Side-chain replacements in a nanobody against an ASCH domain-containing protein

The target is an ASCH domain-containing protein, and the sequence used here may be just one domain of it. The site is a surface of loops bordered by helices and strands, with a mix of acidic, polar and nonpolar residues.

Target sequence: METTPKESAPLTVTYPGAAYWAFGDSPQMADELGALVVGGIKTATCCSLQAYQQDASSPRIGDYSVILNGRERPLAVIRTTALRLLRFCDVTAEMAAKEGEGDLSLAYWRETHRAFFERAGHWSEEMALVVEEFMLVATL

The binder is a nanobody, a single antibody domain with three variable loops, CDR1, CDR2 and CDR3.

Starting nanobody: EVKLVESGGGLVQPGGSLRLSCAASGSLSRLNVMGWYRQTPGKQRDLVADISLDGTTNYGDSVKGRFTISRDNTKNTVYLQMNSLKPEDTAVYYCYGLMRSGFEYWGQGTQVTVSS

Predicted structure:
Amino acid sequence: METTPKESAPLTVTYPGAAYWAFGDSPQMADELGALVVGGIKTATCCSLQAYQQDASSPRIGDYSVILNGRERPLAVIRTTALRLLRFCDVTAEMAAKEGEGDLSLAYWRETHRAFFERAGHWSEEMALVVEEFMLVATL
Amino acid sequence: EVKLVESGGGLVQPGGSLRLSCAASGSLSRLNVMGWYRQTPGKQRDLVADISLDGTTNYGDSVKGRFTISRDNTKNTVYLQMNSLKPEDTAVYYCYGLMRSGFEYWGQGTQVTVSS
């Protein structure tokens, strides 16, 4: 979000090739999770290894992403700093807290992500995940 | 919330063609991957084809050269052109969508039957 600074260059010039996307599966979640990124609370996200590999545009270390809010407007720029291969059962409380959801606990993370993967039809304790860590580069 | 709605299935003779479409409804962020899987009774769903936002495509071996996937990002819609259909292509075809965040969506499925 711009405040009262001078006009900045267009995002496509400053961050050429950056992917544009929003967190969550609804406009409300995009707003809520995006706010956590802007607030410095959310510094990680995850998906299954299968989903990561299936998406040709999955992030590489050093890639920029423009995070959109629930109205599909740019909210923040992040940069991917780490990718970690973990099993669901091996996610730690520290990593769960970096996702920034709920009370930040591992128990909350496990409950919500198990429910998600069960709806998708492929949850197991041993399923492989890619955990992406990122840093906030700019608020827009 | 995203919902995927398929259309275009049906009965066709061997050697015929069908075109499937799937629209993502809702005011959500774009789906990073859209595509199609198919399933016969008692078997796992198999990839037919998918396409990423940048246009990168993947095809299952048994359909390569006969099927063409495309997408219209402004309508959040994916299309599957199926040519030279064979009886072994008979299956329920499920629309598939993947958000960057890792959320996956499945349609209800549409029956394709290839029979003389």
């Amino acid at each position: 979000m711009e405040t009262t600074p001078k006009e900045s260059a267009p995002l496509t010039v400053t961050y050429p090739g950056a992917a544009y996307w929003a967190f969550g599966d609804s406009p409300q979640m995009a707003d809520e999770l995006g706010a956590l990124v802007v607030g410095g609370i959310k510094t990680a996200t995850c998906c299954s290894l299968q989903a990561y590999q299936q998406d040709a545009s999955s992030p590489r270390i050093g890639d920029y992403s423009v995070i959109l809010n629930g109205r599909e407007r740019p909210l923040a720029v992040i940069r991917t700093t780490a990718l970690r291969l973990l099993r669901f059962c091996d996610v730690t409380a520290e990593m769960a807290a970096k996702e920034g959801e709920g009370d930040l606990s591992l128990a909350y993370w496990r409950e919500t992500h198990r429910a998600f993967f069960e709806r998708a039809g492929h949850w197991s304790e041993e399923m492989a995940l890619v955990v992406e860590e990122f840093m906030l580069v700019a608020t827009l | 919330e995203v919902k995927l709605v398929e259309s275009g299935g049906g009965l066709v003779q061997p050697g015929g063609s069908l075109r499937l479409s799937c629209a993502a409804s809702g005011s959500l962020s774009r789906l990073n991957v859209m595509g199609w899987y198919r399933q016969t009774p008692g078997k796992q769903r198999d990839l037919v084809a998918d396409i990423s936002l940048d246009g990168t495509t993947n095809y299952g071996d048994s359909v390569k050269g006969r099927f063409t996937i495309s997408r219209d990002n402004t309508k959040n819609t994916v299309y599957l052109q199926m040519n030279s259909l064979k009886p072994e292509d008979t299956a329920v075809y499920y629309c598939y969508g993947l958000m960057r965040s890792g959320f996956e969506y499945w349609g209800q499925g549409t029956q394709v039957t290839v029979s003389s």

Numbering runs sequentially along each chain and follows no antibody scheme. All structures and outcomes described here are computed, and none has been measured. Each variant makes one replacement in the current lead, the best design up to that point, beginning with the starting nanobody.

The S52T variant's affinity for the target is estimated to be lower than that of the starting nanobody. Threonine adds a methyl group to this CDR2 serine. Neither design can be placed reliably on the target, so no contacts explain the difference, and Ser52 stays.

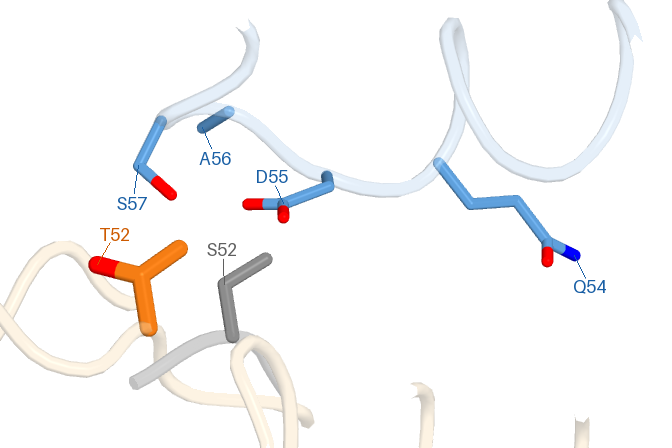
S52T near target Gln54, Asp55, Ala56 and Ser57, with the old side chain in gray, the new one in orange and target residues in blue. These views use one predicted model apiece and draw its polar contacts as dashes; the discussion ignores those that don't recur across predictions.

Predicted binding after S27A, in CDR1, is better than that of the current lead. The nanobody now takes up a credible position, with its Ala27 against target Pro27. Removing the hydroxyl plausibly suits the proline's nonpolar ring, though there is no dependable earlier structure for comparison. S27A is carried forward.

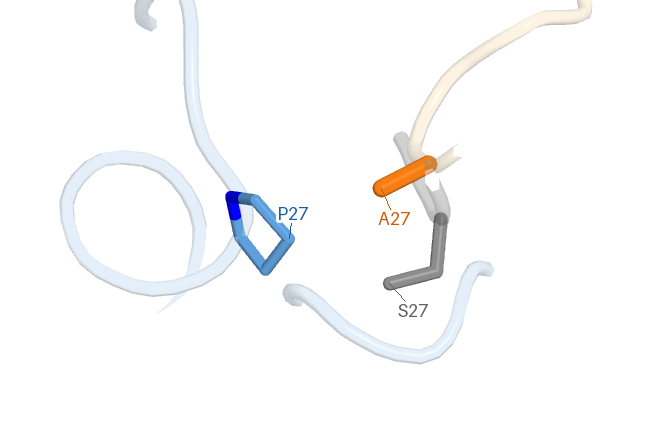
S27A beside target Pro27.

Following L53N, in CDR2, the nanobody is expected to bind about as tightly as the current lead. Leucine only grazes target Ser57, whereas asparagine hydrogen-bonds to the backbone of target Tyr20. Binder Arg30 also gains a backbone hydrogen bond to target Glu72, and binder Asp54 settles against target Ser57. New hydrogen bonds may do little more than replace those made with water. Leu53 is kept.

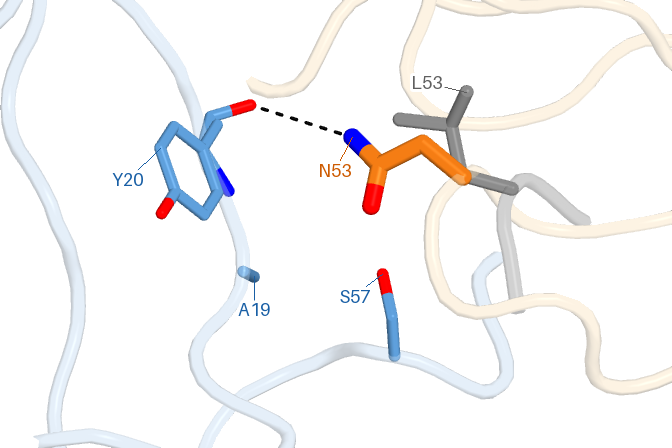
L53N with target Ala19, Tyr20 and Ser57.

The G102N variant's affinity is estimated to be far lower than that of the current lead. This CDR3 glycine lightly brushes target Ala51 and Ala120, and with asparagine the complex can no longer be modelled reliably. There may be no room for a side chain, or the loop may need a backbone shape that glycine adopts most easily. Gly102 remains.

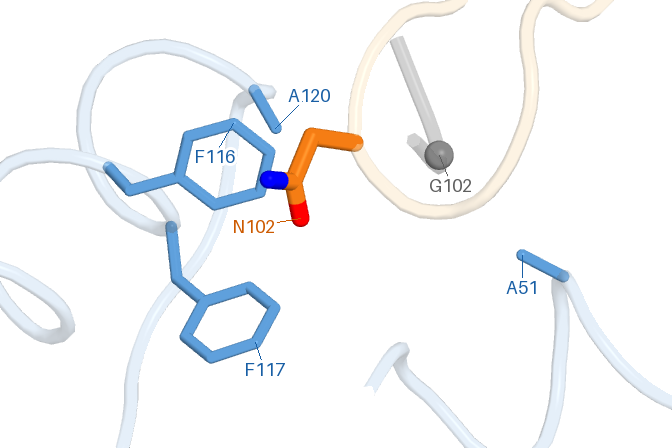
G102N, laid onto the earlier design's pose, with target Ala51, Phe116, Phe117 and Ala120.

Modelled binding after M99N, also in CDR3, is far better than that of the current lead. Methionine rests against target Asp25, while asparagine hydrogen-bonds to the backbone of target Gly24. A short amide probably suits this polar loop better than a flexible, greasy chain.

The surroundings shift too. Binder Leu28 reaches target Ala22, and binder Asp54 gains a backbone hydrogen bond to target Ser57. Binder Phe103 gives up target Arg119 and meets Gly24, while binder Ser101 stops leaning on target Gly24 and Phe116. M99N joins S27A in the current lead.

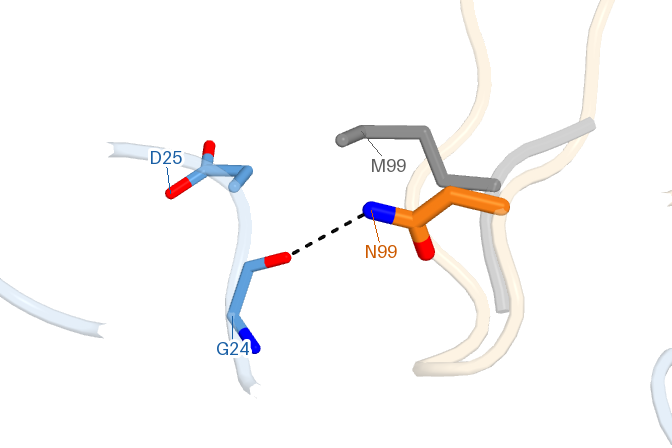
M99N beside target Gly24 and Asp25.

Following D54N, which removes a charge from CDR2, the nanobody is predicted to bind less tightly. Asparagine keeps the aspartate's backbone hydrogen bond to target Ser57, sits closer against that residue and bonds to the backbone of target Ala56. Despite these and other gains, binder Leu28, Val33 and Phe103 lose touch with target Ala22, Gln54 and Gly24, respectively. The local improvement may come at the expense of the overall fit, and Asp54 stays.

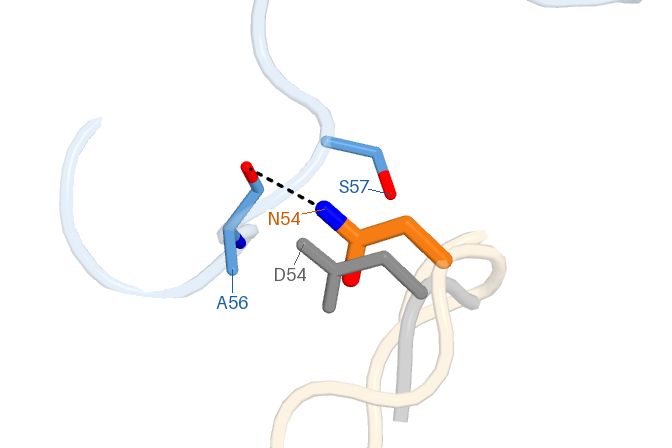
D54N beside target Ala56 and Ser57.

The L98Y variant's affinity is estimated to be far below that of the current lead. In CDR3, leucine makes a nonpolar contact with target Ala51, but with tyrosine no trustworthy arrangement emerges. The longer, rigid ring probably does not fit against this helix. Leu98 is retained.

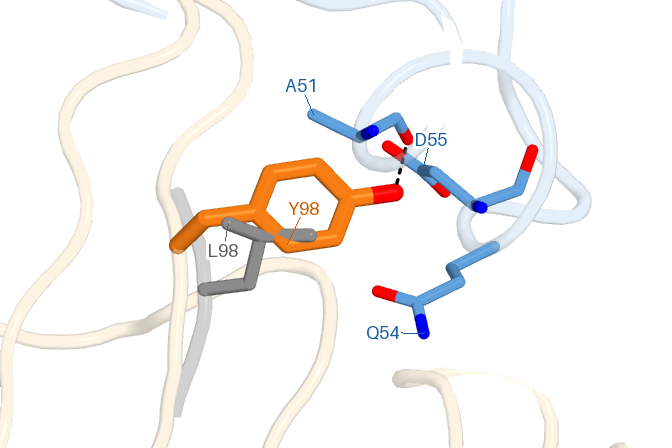
L98Y with target Ala51, Gln54 and Asp55.

Computed binding after F103P is much worse than that of the current lead. This CDR3 phenylalanine lies against target Gly24, Asp25 and Phe116, bridging a loop and a helix. With proline, the nanobody's position becomes uncertain. Proline removes the broad aromatic surface and constrains the backbone, and either could be responsible. Phe103 stays.

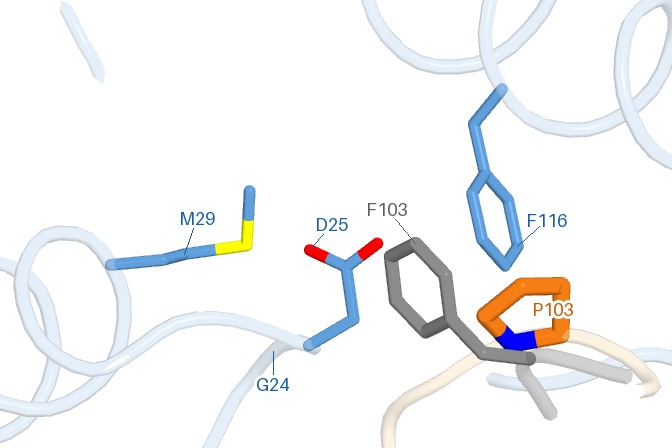
F103P, laid onto the earlier design's pose, with target Gly24, Asp25, Met29 and Phe116.

Following N99S, the nanobody is expected to bind far less tightly. The asparagine's hydrogen bond to the backbone of target Gly24 disappears, and serine finds no lasting partner. Binder Phe103 picks up target Arg119 and Ala120, but binder Leu28 loses packing with target Ala22 and Glu72, as does binder Val33 with target Gln54. Taken with the methionine result, this suggests that position 99 needs both a hydrogen-bonding group and enough reach. Asn99 is kept.

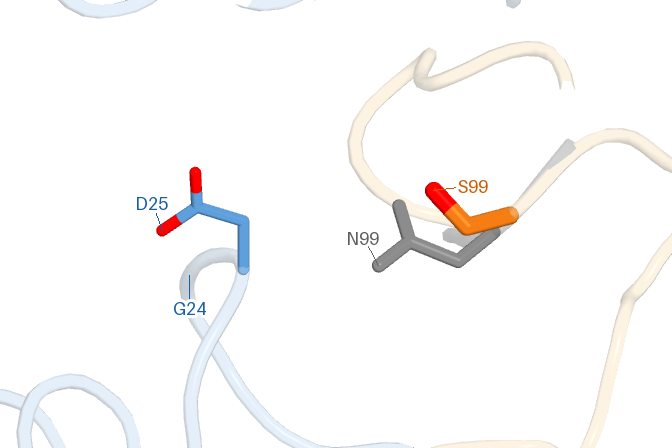
N99S beside target Gly24 and Asp25.

The D50W variant's affinity is estimated to be close to that of the current lead. The CDR2 aspartate hydrogen-bonds to target Gln54, whereas tryptophan lies against it, and binder Asp54 loses its backbone bond to target Ser57. The ring's surface appears roughly to compensate for the lost polar contacts. With no clear gain, Asp50 remains.

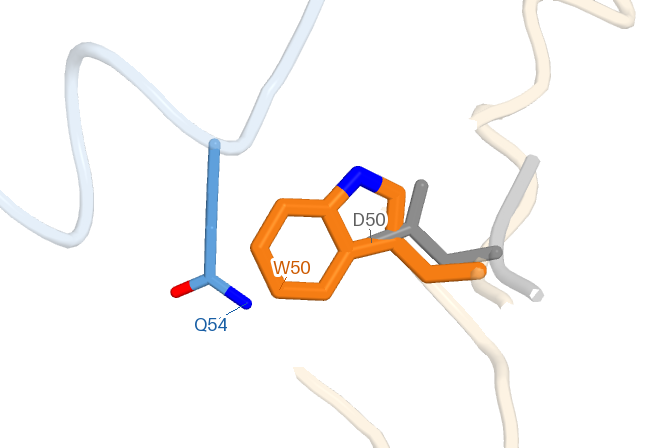
D50W beside target Gln54.

Predicted binding after R100G, in CDR3, is far worse than that of the current lead. Arginine lies along target Trp21 and Pro59 and forms a salt bridge with target Glu132, using both its long stem and its charged tip. Glycine keeps only a faint touch on Trp21. Binder Leu28 gains contact with target Pro27, but backbone bonds to target Glu72 and Ser57 are lost. Arginine seems to serve as an anchor, and it stays.

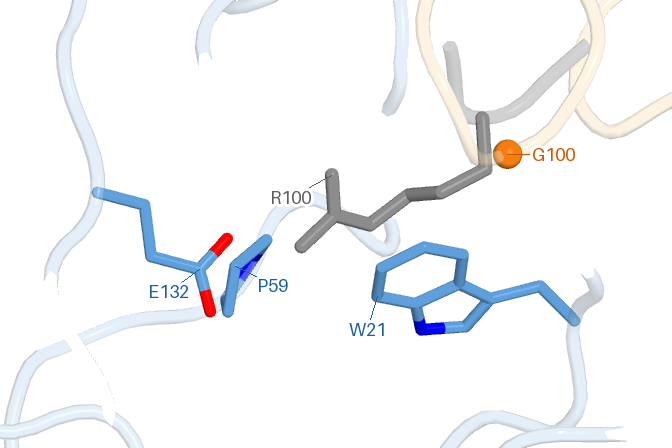
R100G with target Trp21, Pro59 and Glu132.

Following Y105H, at the end of CDR3, the nanobody is predicted to bind more tightly. Tyrosine scarcely meets target Asp25, while histidine nestles against it. Binder Ser101 gains a hydrogen bond to the backbone of target Ala22, although binder Asp54 loses its bond to target Ser57. The smaller polar ring may fit better beside the acidic side chain, helping CDR3 settle onto this loop. Y105H is carried forward.

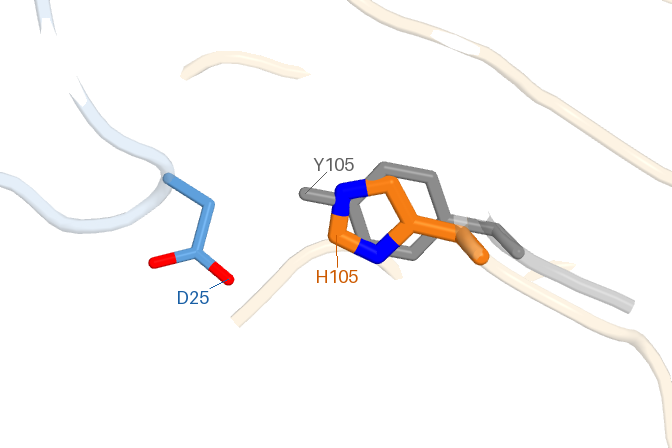
Y105H beside target Asp25.

The L28P variant's affinity is estimated to be far lower than that of the current lead. This CDR1 leucine contacts target Ala22, Ser26 and Pro27, and makes a backbone hydrogen bond to target Glu72. Proline keeps Ala22 and Ser26 and adds Asp25, but loses Pro27 and the hydrogen bond, consistent with its lack of a backbone NH.

Binder Ser29 takes over bonding to target Glu72, and binder Arg30 meets target Tyr20. However, binder Tyr37, Ser101 and His105 lose their links to target Gln54, Ala22 and Asp25, respectively, suggesting a disturbance well beyond CDR1. Leu28 is retained.

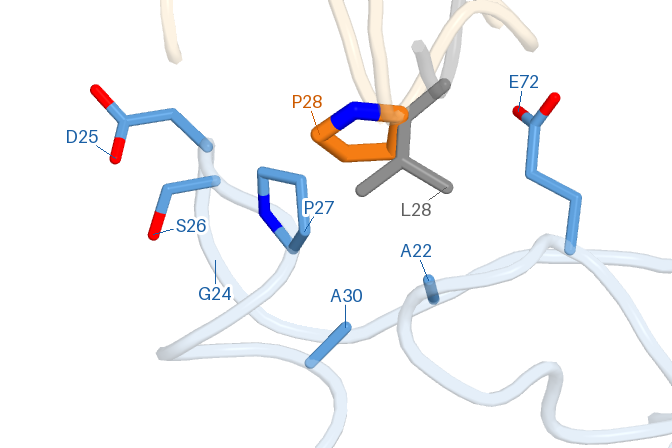
L28P with nearby target residues, including Ala22, Asp25, Ser26, Pro27 and Glu72.

Modelled binding after T56Y, in CDR2, is much worse than that of the current lead. Both side chains touch target Ala56, but with tyrosine, binder Ser52 loses its hydrogen bond and packing with that residue. A new bond from binder Asn32 to target Ser57 does not appear to compensate. The bulky ring may push Ser52 away from its partner, and Thr56 stays.

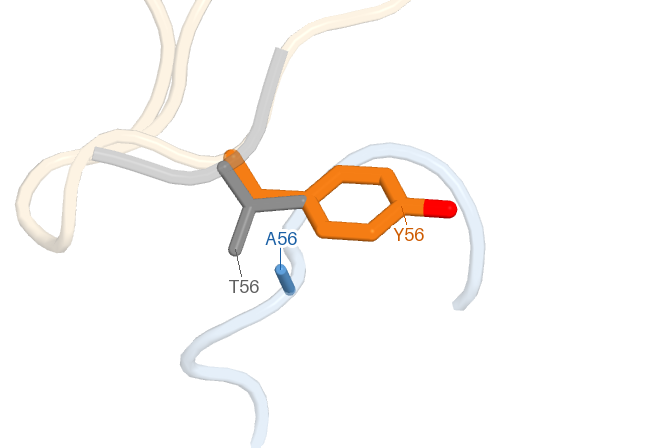
T56Y beside target Ala56.

Following S52E, the nanobody is expected to bind far less tightly. Like serine, glutamate sits against target Ala56 and bonds to its backbone, but it also brings a negative charge close to target Asp55. Binder Val33 loses contact with target Gln54, and binder Thr56 with target Ala56. Repulsion is a likely contributor. Since neutral threonine also fared worse, albeit in an uncertain structure, size may matter as well. Ser52 remains.

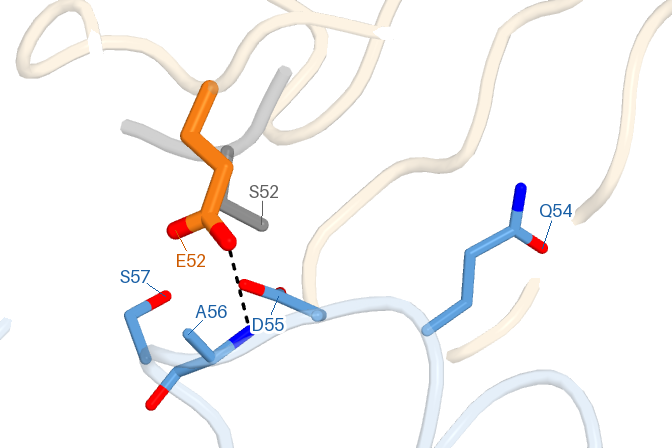
S52E with target Gln54, Asp55, Ala56 and Ser57.

The best design overall combines S27A, M99N and Y105H. It is predicted to bind far better than the starting nanobody, and its interface is modelled with confidence.

Final nanobody: EVKLVESGGGLVQPGGSLRLSCAASGALSRLNVMGWYRQTPGKQRDLVADISLDGTTNYGDSVKGRFTISRDNTKNTVYLQMNSLKPEDTAVYYCYGLNRSGFEHWGQGTQVTVSS

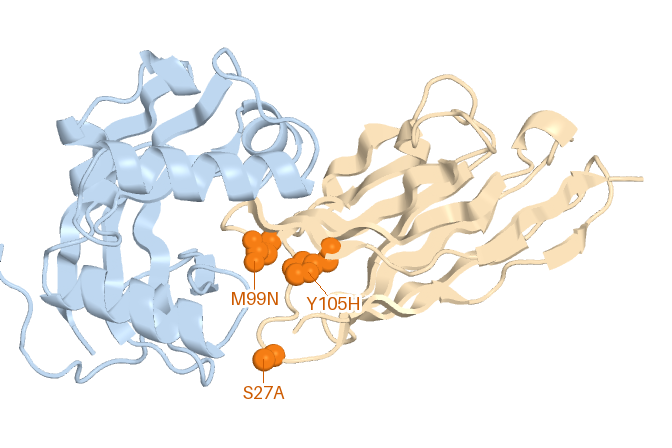
The whole final complex, with the target in pale blue, the nanobody in pale orange and the side chains that differ from the start as orange spheres.

The predictions favor a binder that grips the target's Ala22 to Ser26 loop with compact polar side chains. In CDR3, Asn99 and Ser101 bond to that loop's backbone, and His105 lies beside target Asp25. Around them, the favored residues are an aromatic Phe103 against target Met29 and Phe116, a long, positive Arg100 for target Trp21, Pro59 and Glu132, a moderately sized nonpolar Leu98, and glycine at 102. In CDR1, nonpolar Ala27 and Leu28 cover target Pro27, with the Leu28 backbone free to bond to target Glu72.

On the other side of the site, target Gln54 takes hydrogen bonds from binder Tyr37, Asp50 and Tyr96, target Asp55 pairs with neutral binder Asn32, and target Ala56 suits the small Ser52 and Thr56. Binder positions 50 and 53 tolerate the changes tried, while 54 favors aspartate over asparagine. The predictions argue against added bulk at binder positions 52, 56, 98 and 102, proline at 28 or 103, shortening Asn99 or Arg100, and placing negative charge close to target Asp55.